Biochemist: How does an antibody grip a patch that mixes charged side chains with greasy methionines? Our target is an Alcanivorax Rieske domain-containing protein.

Target: MFHRLVRTMDLYDGLRMPVRVGRDELLLIHEDGQTWLVQRRCPHADFPLDRCTVSGSQLRCPGHGMEFSLRTGQCLTASYRLEQYRIDYDGPWLGVEA

Starting Fv: VH: QVQLVQSGAEVKKPGASVKVSCKASGYTFDYTPIHWVRQAPGQGLEWMGWIAFADGKTNYAQKVQGRVTMTADTSTSTAYMDLRSLRSDDTAVYYCARSYFDTGRIVWGQGTTVTVSS VL: DIVMTQTPLSLSVTPGQPASISCKSSQSALKSHELFTYYWYLQKPGQPPQLLIYELSNRDSGVPDRFSGSGSGTDFTLKISRVEAEDVGIYYCMQALRVPLTFGQGTKVEIK

Folding the sequences together gives this model.
Amino acid sequence: MFHRLVRTMDLYDGLRMPVRVGRDELLLIHEDGQTWLVQRRCPHADFPLDRCTVSGSQLRCPGHGMEFSLRTGQCLTASYRLEQYRIDYDGPWLGVEA
Amino acid sequence: QVQLVQSGAEVKKPGASVKVSCKASGYTFDYTPIHWVRQAPGQGLEWMGWIAFADGKTNYAQKVQGRVTMTADTSTSTAYMDLRSLRSDDTAVYYCARSYFDTGRIVWGQGTTVTVSS
Amino acid sequence: DIVMTQTPLSLSVTPGQPASISCKSSQSALKSHELFTYYWYLQKPGQPPQLLIYELSNRDSGVPDRFSGSGSGTDFTLKISRVEAEDVGIYYCMQALRVPLTFGQGTKVEIK
């Protein structure tokens, strides 16, 4: 089932929007013309990623500074993995199949 | 219904500043940007920038970069556009606009006439 | 920046006759969802622009069904099947695909 998250025309660089899809608490991230959907909480210490910084397709958790590749989900310095979700489009909507 | 109500007309001299307000009445969604657009007399529409209420992030048109500051007050649902170092070619009607949260419709304020003359 | 080019810039129409306004974008809508970022506005004399068509082809509330929008790629069209006196004003296309938002130059529609 397609879950509508946001209109594509309303995406802006720096967007960090919490969303819920079924049981999953997720975070929609838009930066540098790219959009990602990830688990909302850092896998290291469960800190909310709502205020994460994103540069060069890397995400930095605001809690303890853990860094993750948004390309692969892999933590840069440890064995943690950031869960990522595939986004898709339906008309003007950006969303996720669940 | 969402309505955008703007502050009243202003008459300014070259070199002065103007601050236009845009109050959203009804429900607003903080993740939807407010855009500012102006129209000089007898001319087309020109985008000036946007501000997002959720985090105060802004993006400004190159032509006005350095002279404009856009701010937002989420407690009053009001956006502001401050344009400094006014020139005669800043004479225009200034509009705020945002997408209508449910449908992608874009709602415009009634406009604020700013006249810059010596 | 995306340039929106409107034609014609002026149109004089006999009441009851059709009218067609074209808008060409300097960048193609490459993915199907990108088509939903095109809008049409009517600005009547002394008034702010009023929305006619949003997201390519949807009529705004209260807009008569004689107005229709369509398009693909770079080419977008507003059609008025039967022009009425209340339709006079300046019509603008707008793109919301990329910042900055950009507008066509406007098409002034007058009654003959």

Structural biologist: It has to cover the nonpolar surface while giving buried polar groups partners. All structures and outcomes here are computed predictions, untested by experiment. Numbering runs sequentially along each chain, and only variants that improve on the baseline replace it.

Biochemist: How does heavy-chain Asp30Thr + Thr32Val affect binding strength?

Structural biologist: Predicted strength increases, and both mutations stay. Thr32 only grazes target Asp10, whereas the similarly shaped but nonpolar valine packs against it. Light-chain Thr37 also gains contact with target Thr8 and Met9. Position 30 makes no steady contact either way, though it could still contribute.

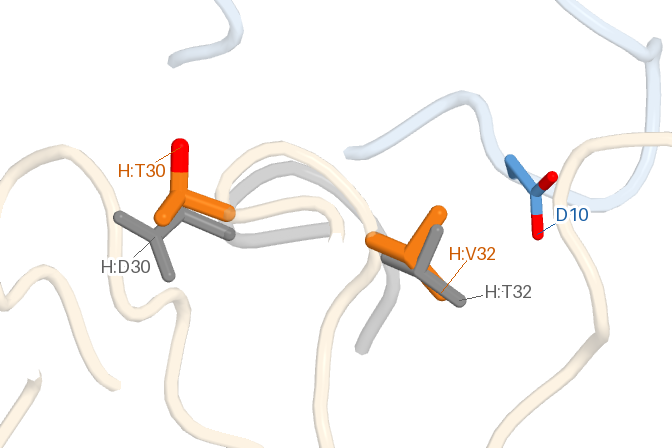
Heavy-chain Asp30Thr + Thr32Val and target Asp10, with old side chains gray, new ones orange and target residues blue. Each close-up shows one of several predicted models, with close polar atoms joined by dashes; the description keeps to bonds found in a majority of the models.

Biochemist: Is heavy-chain Val32Tyr + Ser99Leu + light-chain Tyr39Asn a gain, a loss or neutral?

Structural biologist: A large predicted loss, with no reliable pose to inspect. In the baseline, Ser99 hydrogen-bonds to target Asp10, which leucine's side chain cannot do. Tyrosine at 32 may crowd that aspartate, while asparagine offers target Met9 less surface than Tyr39.

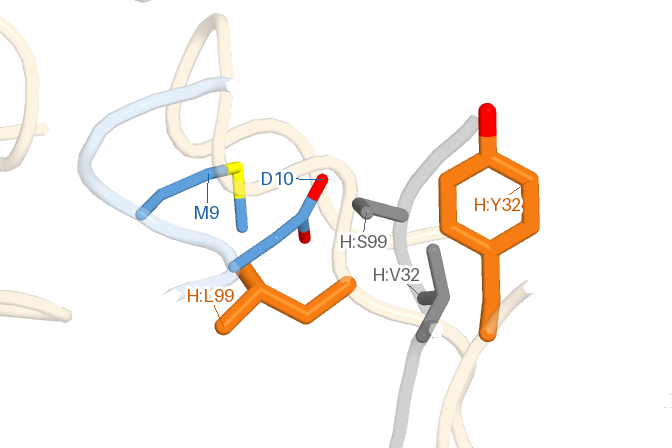
Heavy-chain Val32Tyr + Ser99Leu overlaid on the baseline pose, with target Met9 and Asp10.

Biochemist: Would ordering heavy-chain Tyr31Thr + Pro33Thr + Ser99Asn + light-chain Tyr39Thr give me a better binder?

Structural biologist: No, a far worse one is expected. Tyr31 covers target Leu15, Met17 and Pro18, Pro33 meets Tyr12, and Ser99 and Tyr39 touch Met9. Small threonines probably cannot replace the aromatic rings.

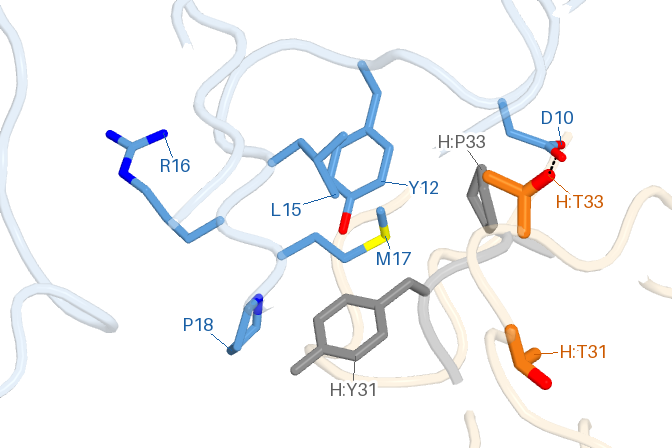
Heavy-chain Tyr31Thr + Pro33Thr near target Tyr12, Leu15 and Met17.

Biochemist: Would heavy-chain Tyr31Ile + Thr103Gln + Ile106Met leave binding unaffected?

Structural biologist: No, modelled binding drops sharply. Tyr31 and Ile106 pack against target Met17 and Met9 respectively, and their replacements are hydrophobic, so shape may matter. Thr103's backbone bond to target Arg7 could also suffer.

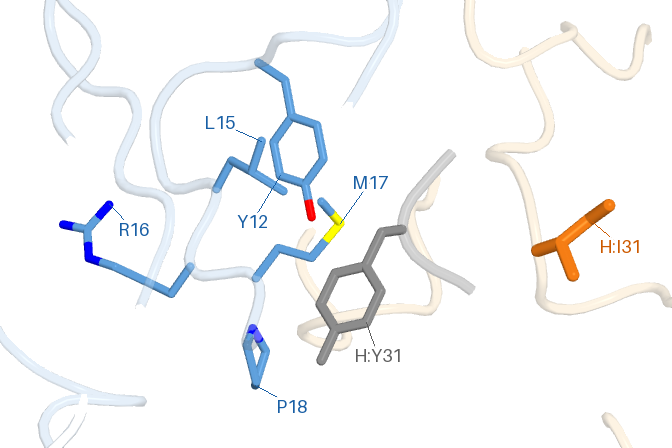
Heavy-chain Tyr31Ile superimposed on the baseline pose, with target Leu15, Met17 and Pro18.

Biochemist: Does heavy-chain Lys57Tyr + Gly104Asp + light-chain Tyr39Val + Glu55Gln undermine what the baseline does well?

Structural biologist: Yes, severely, in the prediction. Neutral glutamine cannot keep Glu55's salt bridge to target Arg7. Lys57's hydrogen bond to target Gly14 and Tyr39's packing are also at risk, and aspartate adds bulk where Gly104 skims the target.

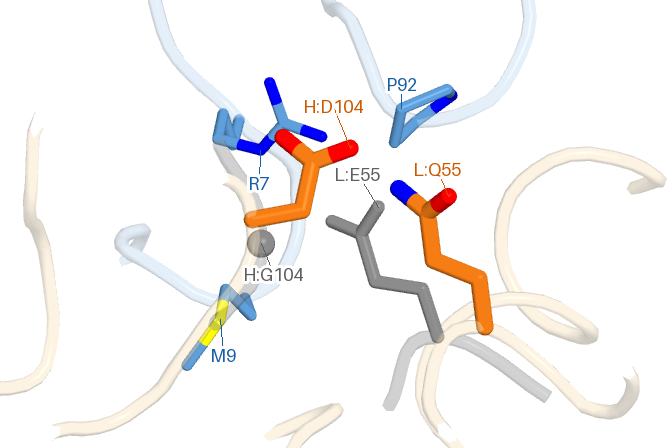
Heavy-chain Gly104Asp + light-chain Glu55Gln placed on the baseline pose, with target Arg7, Met9 and Pro92.

Biochemist: Would swapping to heavy-chain Asp102Trp + light-chain His33Leu improve our hit?

Structural biologist: No, it is a major predicted setback. Asp102 makes a backbone hydrogen bond with target Arg7, and His33 rests against target Thr8 and Tyr89. Tryptophan may be too bulky, or leucine a poor substitute for a flat, polar ring.

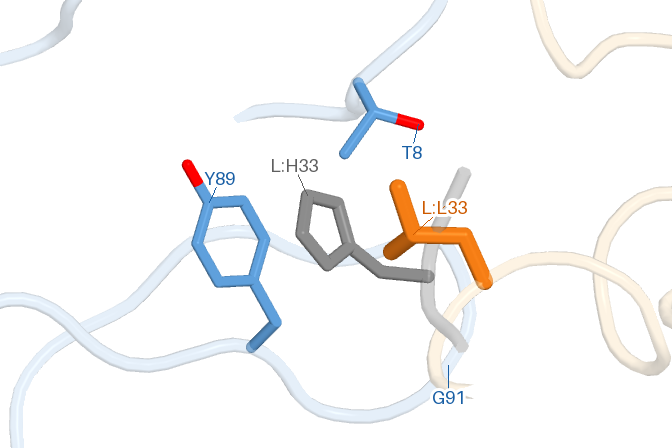
Light-chain His33Leu beside target Thr8, Tyr89 and Gly91.

Biochemist: What is the impact of heavy-chain Asp102Tyr + Thr103Gln + light-chain Thr37Glu?

Structural biologist: Computed binding strength falls steeply. Both heavy-chain positions make backbone bonds with target Arg7, and larger residues might distort their loop. Glutamate may also bury a charge where Thr37 meets target Thr8 and Met9.

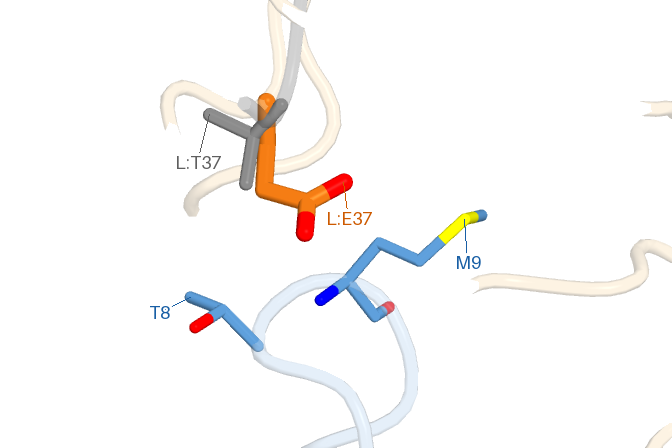
Light-chain Thr37Glu overlaid on the baseline pose, with target Thr8 and Met9.

Biochemist: How would you label heavy-chain Gly104Leu + light-chain Tyr39Asn + Arg98Leu: gain, loss or neutral?

Structural biologist: A severe loss, as modelled. Gly104 and Arg98 only brush the target, but leucine at 104 may lack room, and target Met9 again loses its Tyr39 partner.

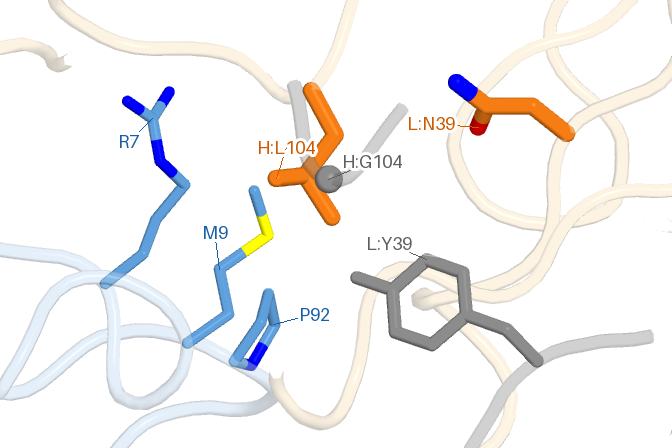
Heavy-chain Gly104Leu + light-chain Tyr39Asn near target Arg7, Met9 and Pro92.

Biochemist: Would heavy-chain Ser99Val + light-chain Thr37Asn + Glu55Pro be a better binder to order?

Structural biologist: No, it is predicted to be much worse. It removes the hydroxyl that bonds to target Asp10 and the charge that pairs with target Arg7, both plausible causes. Without a trustworthy pose, Asn37's role is unclear.

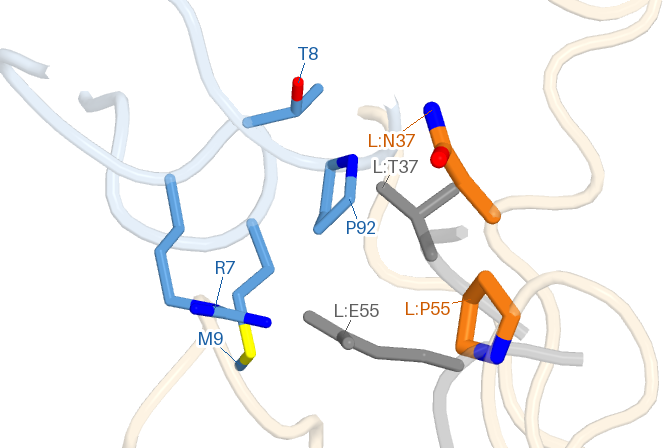
Light-chain Thr37Asn + Glu55Pro placed on the baseline pose, with target Arg7, Thr8 and Pro92.

Biochemist: Is binding indifferent to heavy-chain Tyr31Gln + Trp50Val + Asp55Met + Thr103Asp?

Structural biologist: No, predicted binding plunges. Trp50 packs against target Tyr12 and Tyr31 against the target's Met17 patch, so losing both rings probably costs substantial contact. Asp55 makes only glancing contact, and the fate of Thr103's backbone bond is unknown.

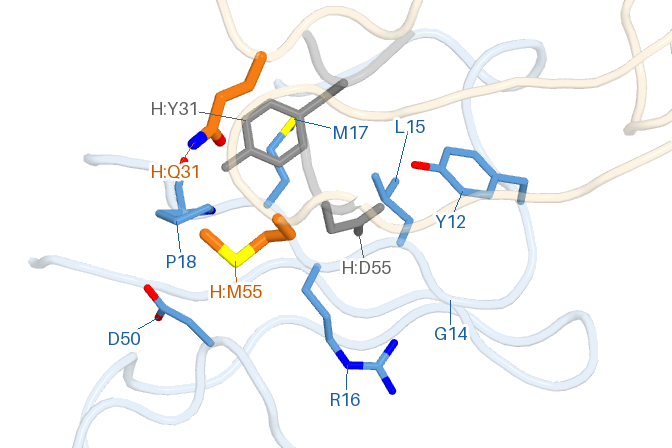
Heavy-chain Tyr31Gln + Asp55Met near target Tyr12, Gly14 and Met17.

Biochemist: Does heavy-chain Tyr31Asn + Ala52Val + Lys57His undercut the baseline?

Structural biologist: Yes, the computed damage is large. Besides the loss of Tyr31's ring, valine may crowd target Tyr12 where Ala52 fits, and histidine may not reach target Gly14's backbone as lysine does.

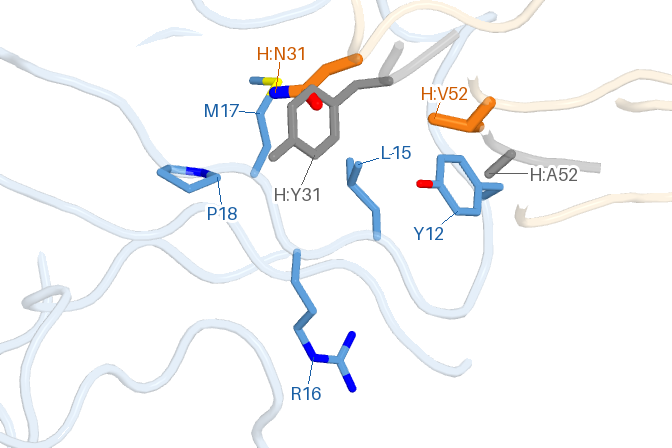
Heavy-chain Tyr31Asn + Ala52Val beside target Tyr12, Leu15 and Met17.

Biochemist: Would switching to heavy-chain Asp102Glu + light-chain Phe36Tyr + Leu97Tyr be an improvement?

Structural biologist: No, the predicted change is lateral, so the baseline stands. Glu102 keeps the backbone bond to target Arg7, and Tyr36 lies against target Gly91 and Pro92 as phenylalanine does. Position 97 still has no steady contact, while light-chain Thr37 loses touch with target Thr8.

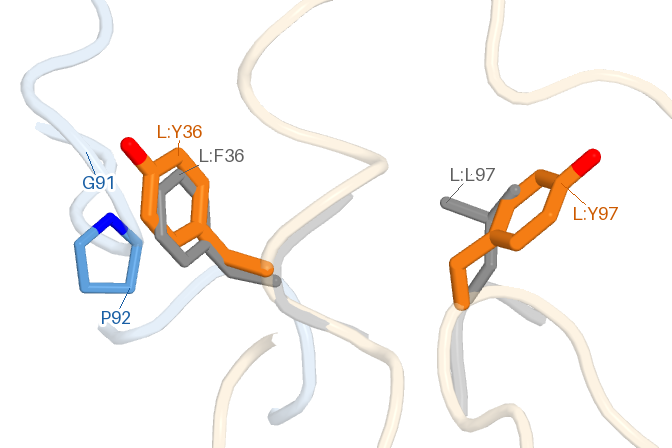
Light-chain Phe36Tyr + Leu97Tyr with target Gly91 and Pro92.

Biochemist: What does heavy-chain Tyr31Phe + Pro33Trp + Trp50Leu + Ile106Phe do to binding strength?

Structural biologist: It decreases greatly in the model. Pro33 and Trp50 both contact target Tyr12, and Ile106 contacts target Met9, so resizing them probably spoils the fit. The conservative Tyr31Phe cannot be judged separately.

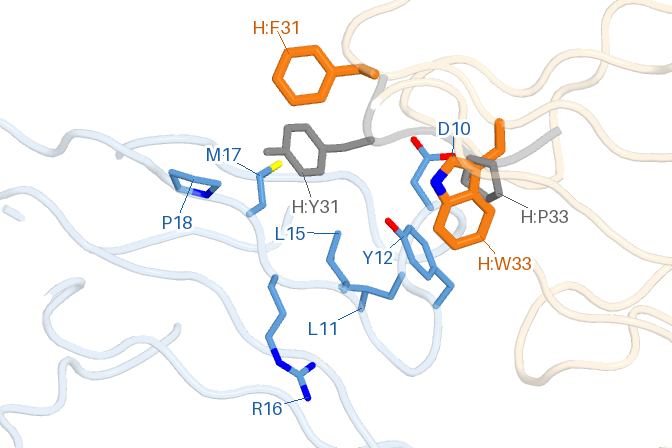
Heavy-chain Tyr31Phe + Pro33Trp superimposed on the baseline pose, with target Asp10, Tyr12 and Met17.

Biochemist: Gain, loss or neutral for heavy-chain Thr103Glu + light-chain Phe36His?

Structural biologist: A large computed loss. Histidine may be too polar for Phe36's seat on target Gly91 and Pro92, or glutamate may disturb the loop where Thr103 bonds to target Arg7.

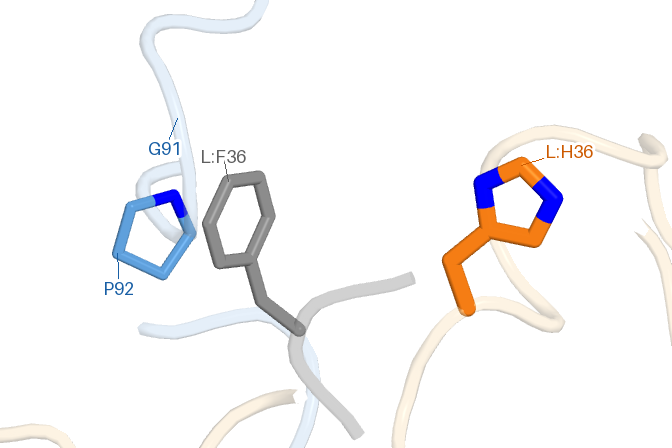
Light-chain Phe36His overlaid on the baseline pose, with target Gly91 and Pro92.

Biochemist: Would I get a better binder from heavy-chain Tyr31Ile + light-chain Tyr39Leu?

Structural biologist: No, the prediction is far worse. The rings against target Met17 and Met9 both become branched aliphatic groups, suggesting that greasiness alone is insufficient at one or both positions.

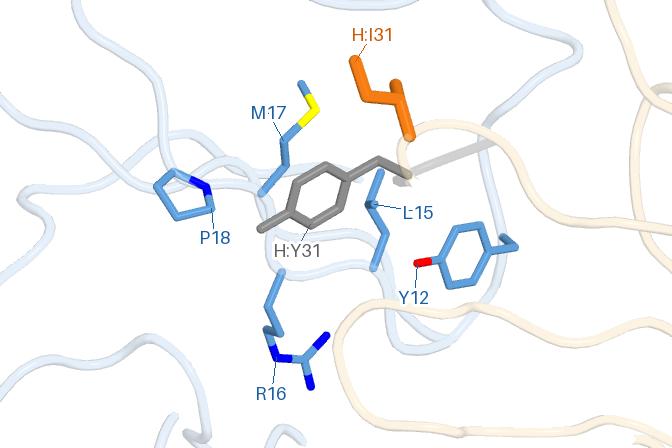
Heavy-chain Tyr31Ile placed on the baseline pose, with target Leu15, Met17 and Pro18.

Biochemist: Is it true that heavy-chain Lys57Arg + Phe101Glu + Asp102Glu + light-chain Phe36Tyr leaves binding unaffected?

Structural biologist: Yes, predicted binding is essentially unchanged, and the baseline stays. Arg57 bonds to the target backbone at Asp13 instead of Gly14. Position 101 trades packing against target Trp93 for a backbone bond to Arg7, while heavy-chain Thr103 loses its own. Glu102 and Tyr36 preserve their predecessors' contacts.

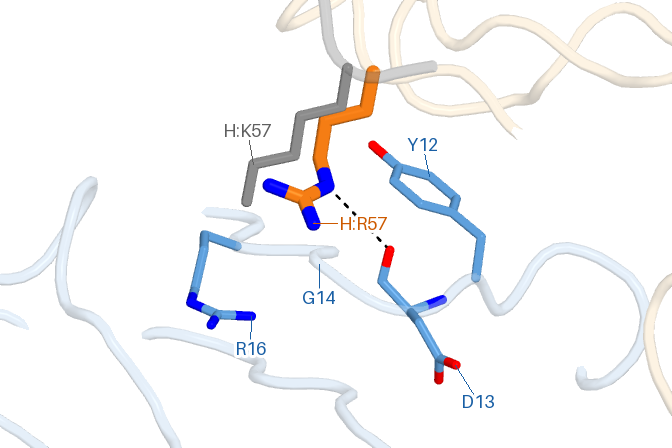
Heavy-chain Lys57Arg near target Asp13, Gly14 and Arg16.

Biochemist: Does heavy-chain Phe53Leu + Tyr100Asp + Phe101Glu + light-chain Thr37Asn undermine the baseline's strengths?

Structural biologist: No, it is predicted to build on them and becomes the baseline. Asn37 replaces threonine's packing with a hydrogen bond to target Thr8. Glu101 again exchanges target Trp93 for a backbone bond to Arg7. Asp100, like tyrosine, only grazes that arginine, though added negative charge may suit it. Position 53 still lacks steady contact.

Elsewhere in the heavy chain, Pro33 gains packing against target Asp10 and Asp55 hydrogen-bonds to target Tyr12. Tyr31 loses target Pro18, and positions 102 and 103 lose their backbone bonds. No single mutation can take the credit.

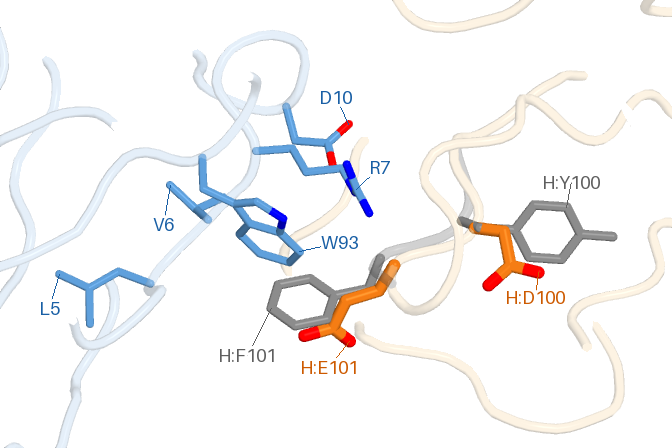
Heavy-chain Tyr100Asp + Phe101Glu near target Arg7, Asp10 and Trp93.

Biochemist: Would adopting heavy-chain Phe29Asn + Ser99Thr + light-chain Phe36Tyr improve our hit?

Structural biologist: Yes, it is a predicted improvement, and all three are kept. Thr99 retains serine's Met9 contact and Asp10 hydrogen bond on the target, and adds packing against Asp10, plausibly through its extra methyl. Asn29 largely gives up phenylalanine's contact with target Met17, Tyr36 packs as before, and heavy-chain Tyr31 regains target Pro18. Their separate contributions are unresolved.

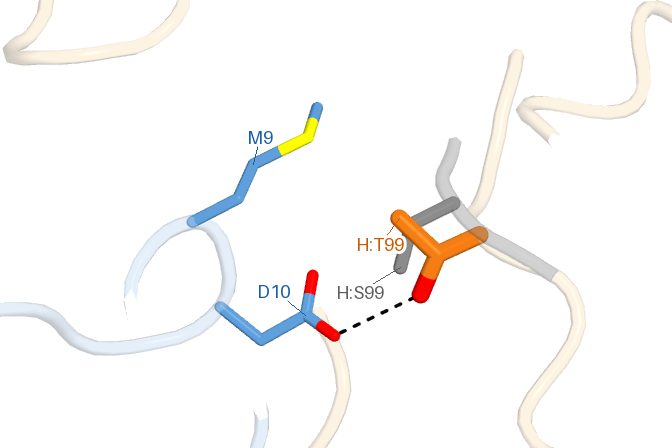
Heavy-chain Ser99Thr beside target Met9 and Asp10.

Biochemist: Which design is best overall?

Structural biologist: That one, with a confidently modelled interface and far better predicted binding than the start: VH: QVQLVQSGAEVKKPGASVKVSCKASGYTNTYVPIHWVRQAPGQGLEWMGWIALADGKTNYAQKVQGRVTMTADTSTSTAYMDLRSLRSDDTAVYYCARTDEDTGRIVWGQGTTVTVSS VL: DIVMTQTPLSLSVTPGQPASISCKSSQSALKSHELYNYYWYLQKPGQPPQLLIYELSNRDSGVPDRFSGSGSGTDFTLKISRVEAEDVGIYYCMQALRVPLTFGQGTKVEIK

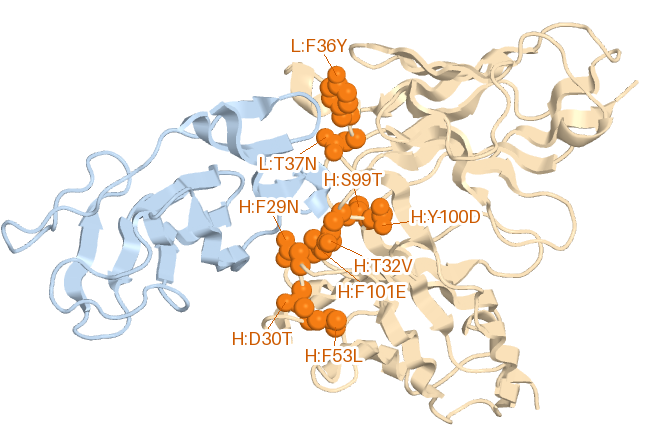
The final complex, with the target pale blue, the binder pale orange and side chains that differ from the start as orange spheres.

Biochemist: What does this target want from a binder?

Structural biologist: The predictions favor surrounding target Met9 with heavy-chain Ile106 and light-chain Tyr39 and Ala96, while target Asp10 gets a small hydroxyl side chain at heavy-chain 99 and compact packing from Val32. Target Arg7 pairs with light-chain Glu55 and makes a backbone bond with the third heavy-chain loop, at Thr103 in the final model.

They also favor heavy-chain Tyr31 over target Leu15, Met17 and Pro18, and heavy-chain Pro33, Trp50, Ala52 and Asp55 around target Tyr12. Heavy-chain 57 accepts lysine or arginine near target Gly14. Light-chain 36 takes phenylalanine or tyrosine against target Gly91 and Pro92, and light-chain His33 meets target Tyr89.

They argue against removing those rings, adding much bulk at small contact positions, or taking away the partners of target Arg7 and Asp10. Since every variant combines mutations, each preference remains an inference.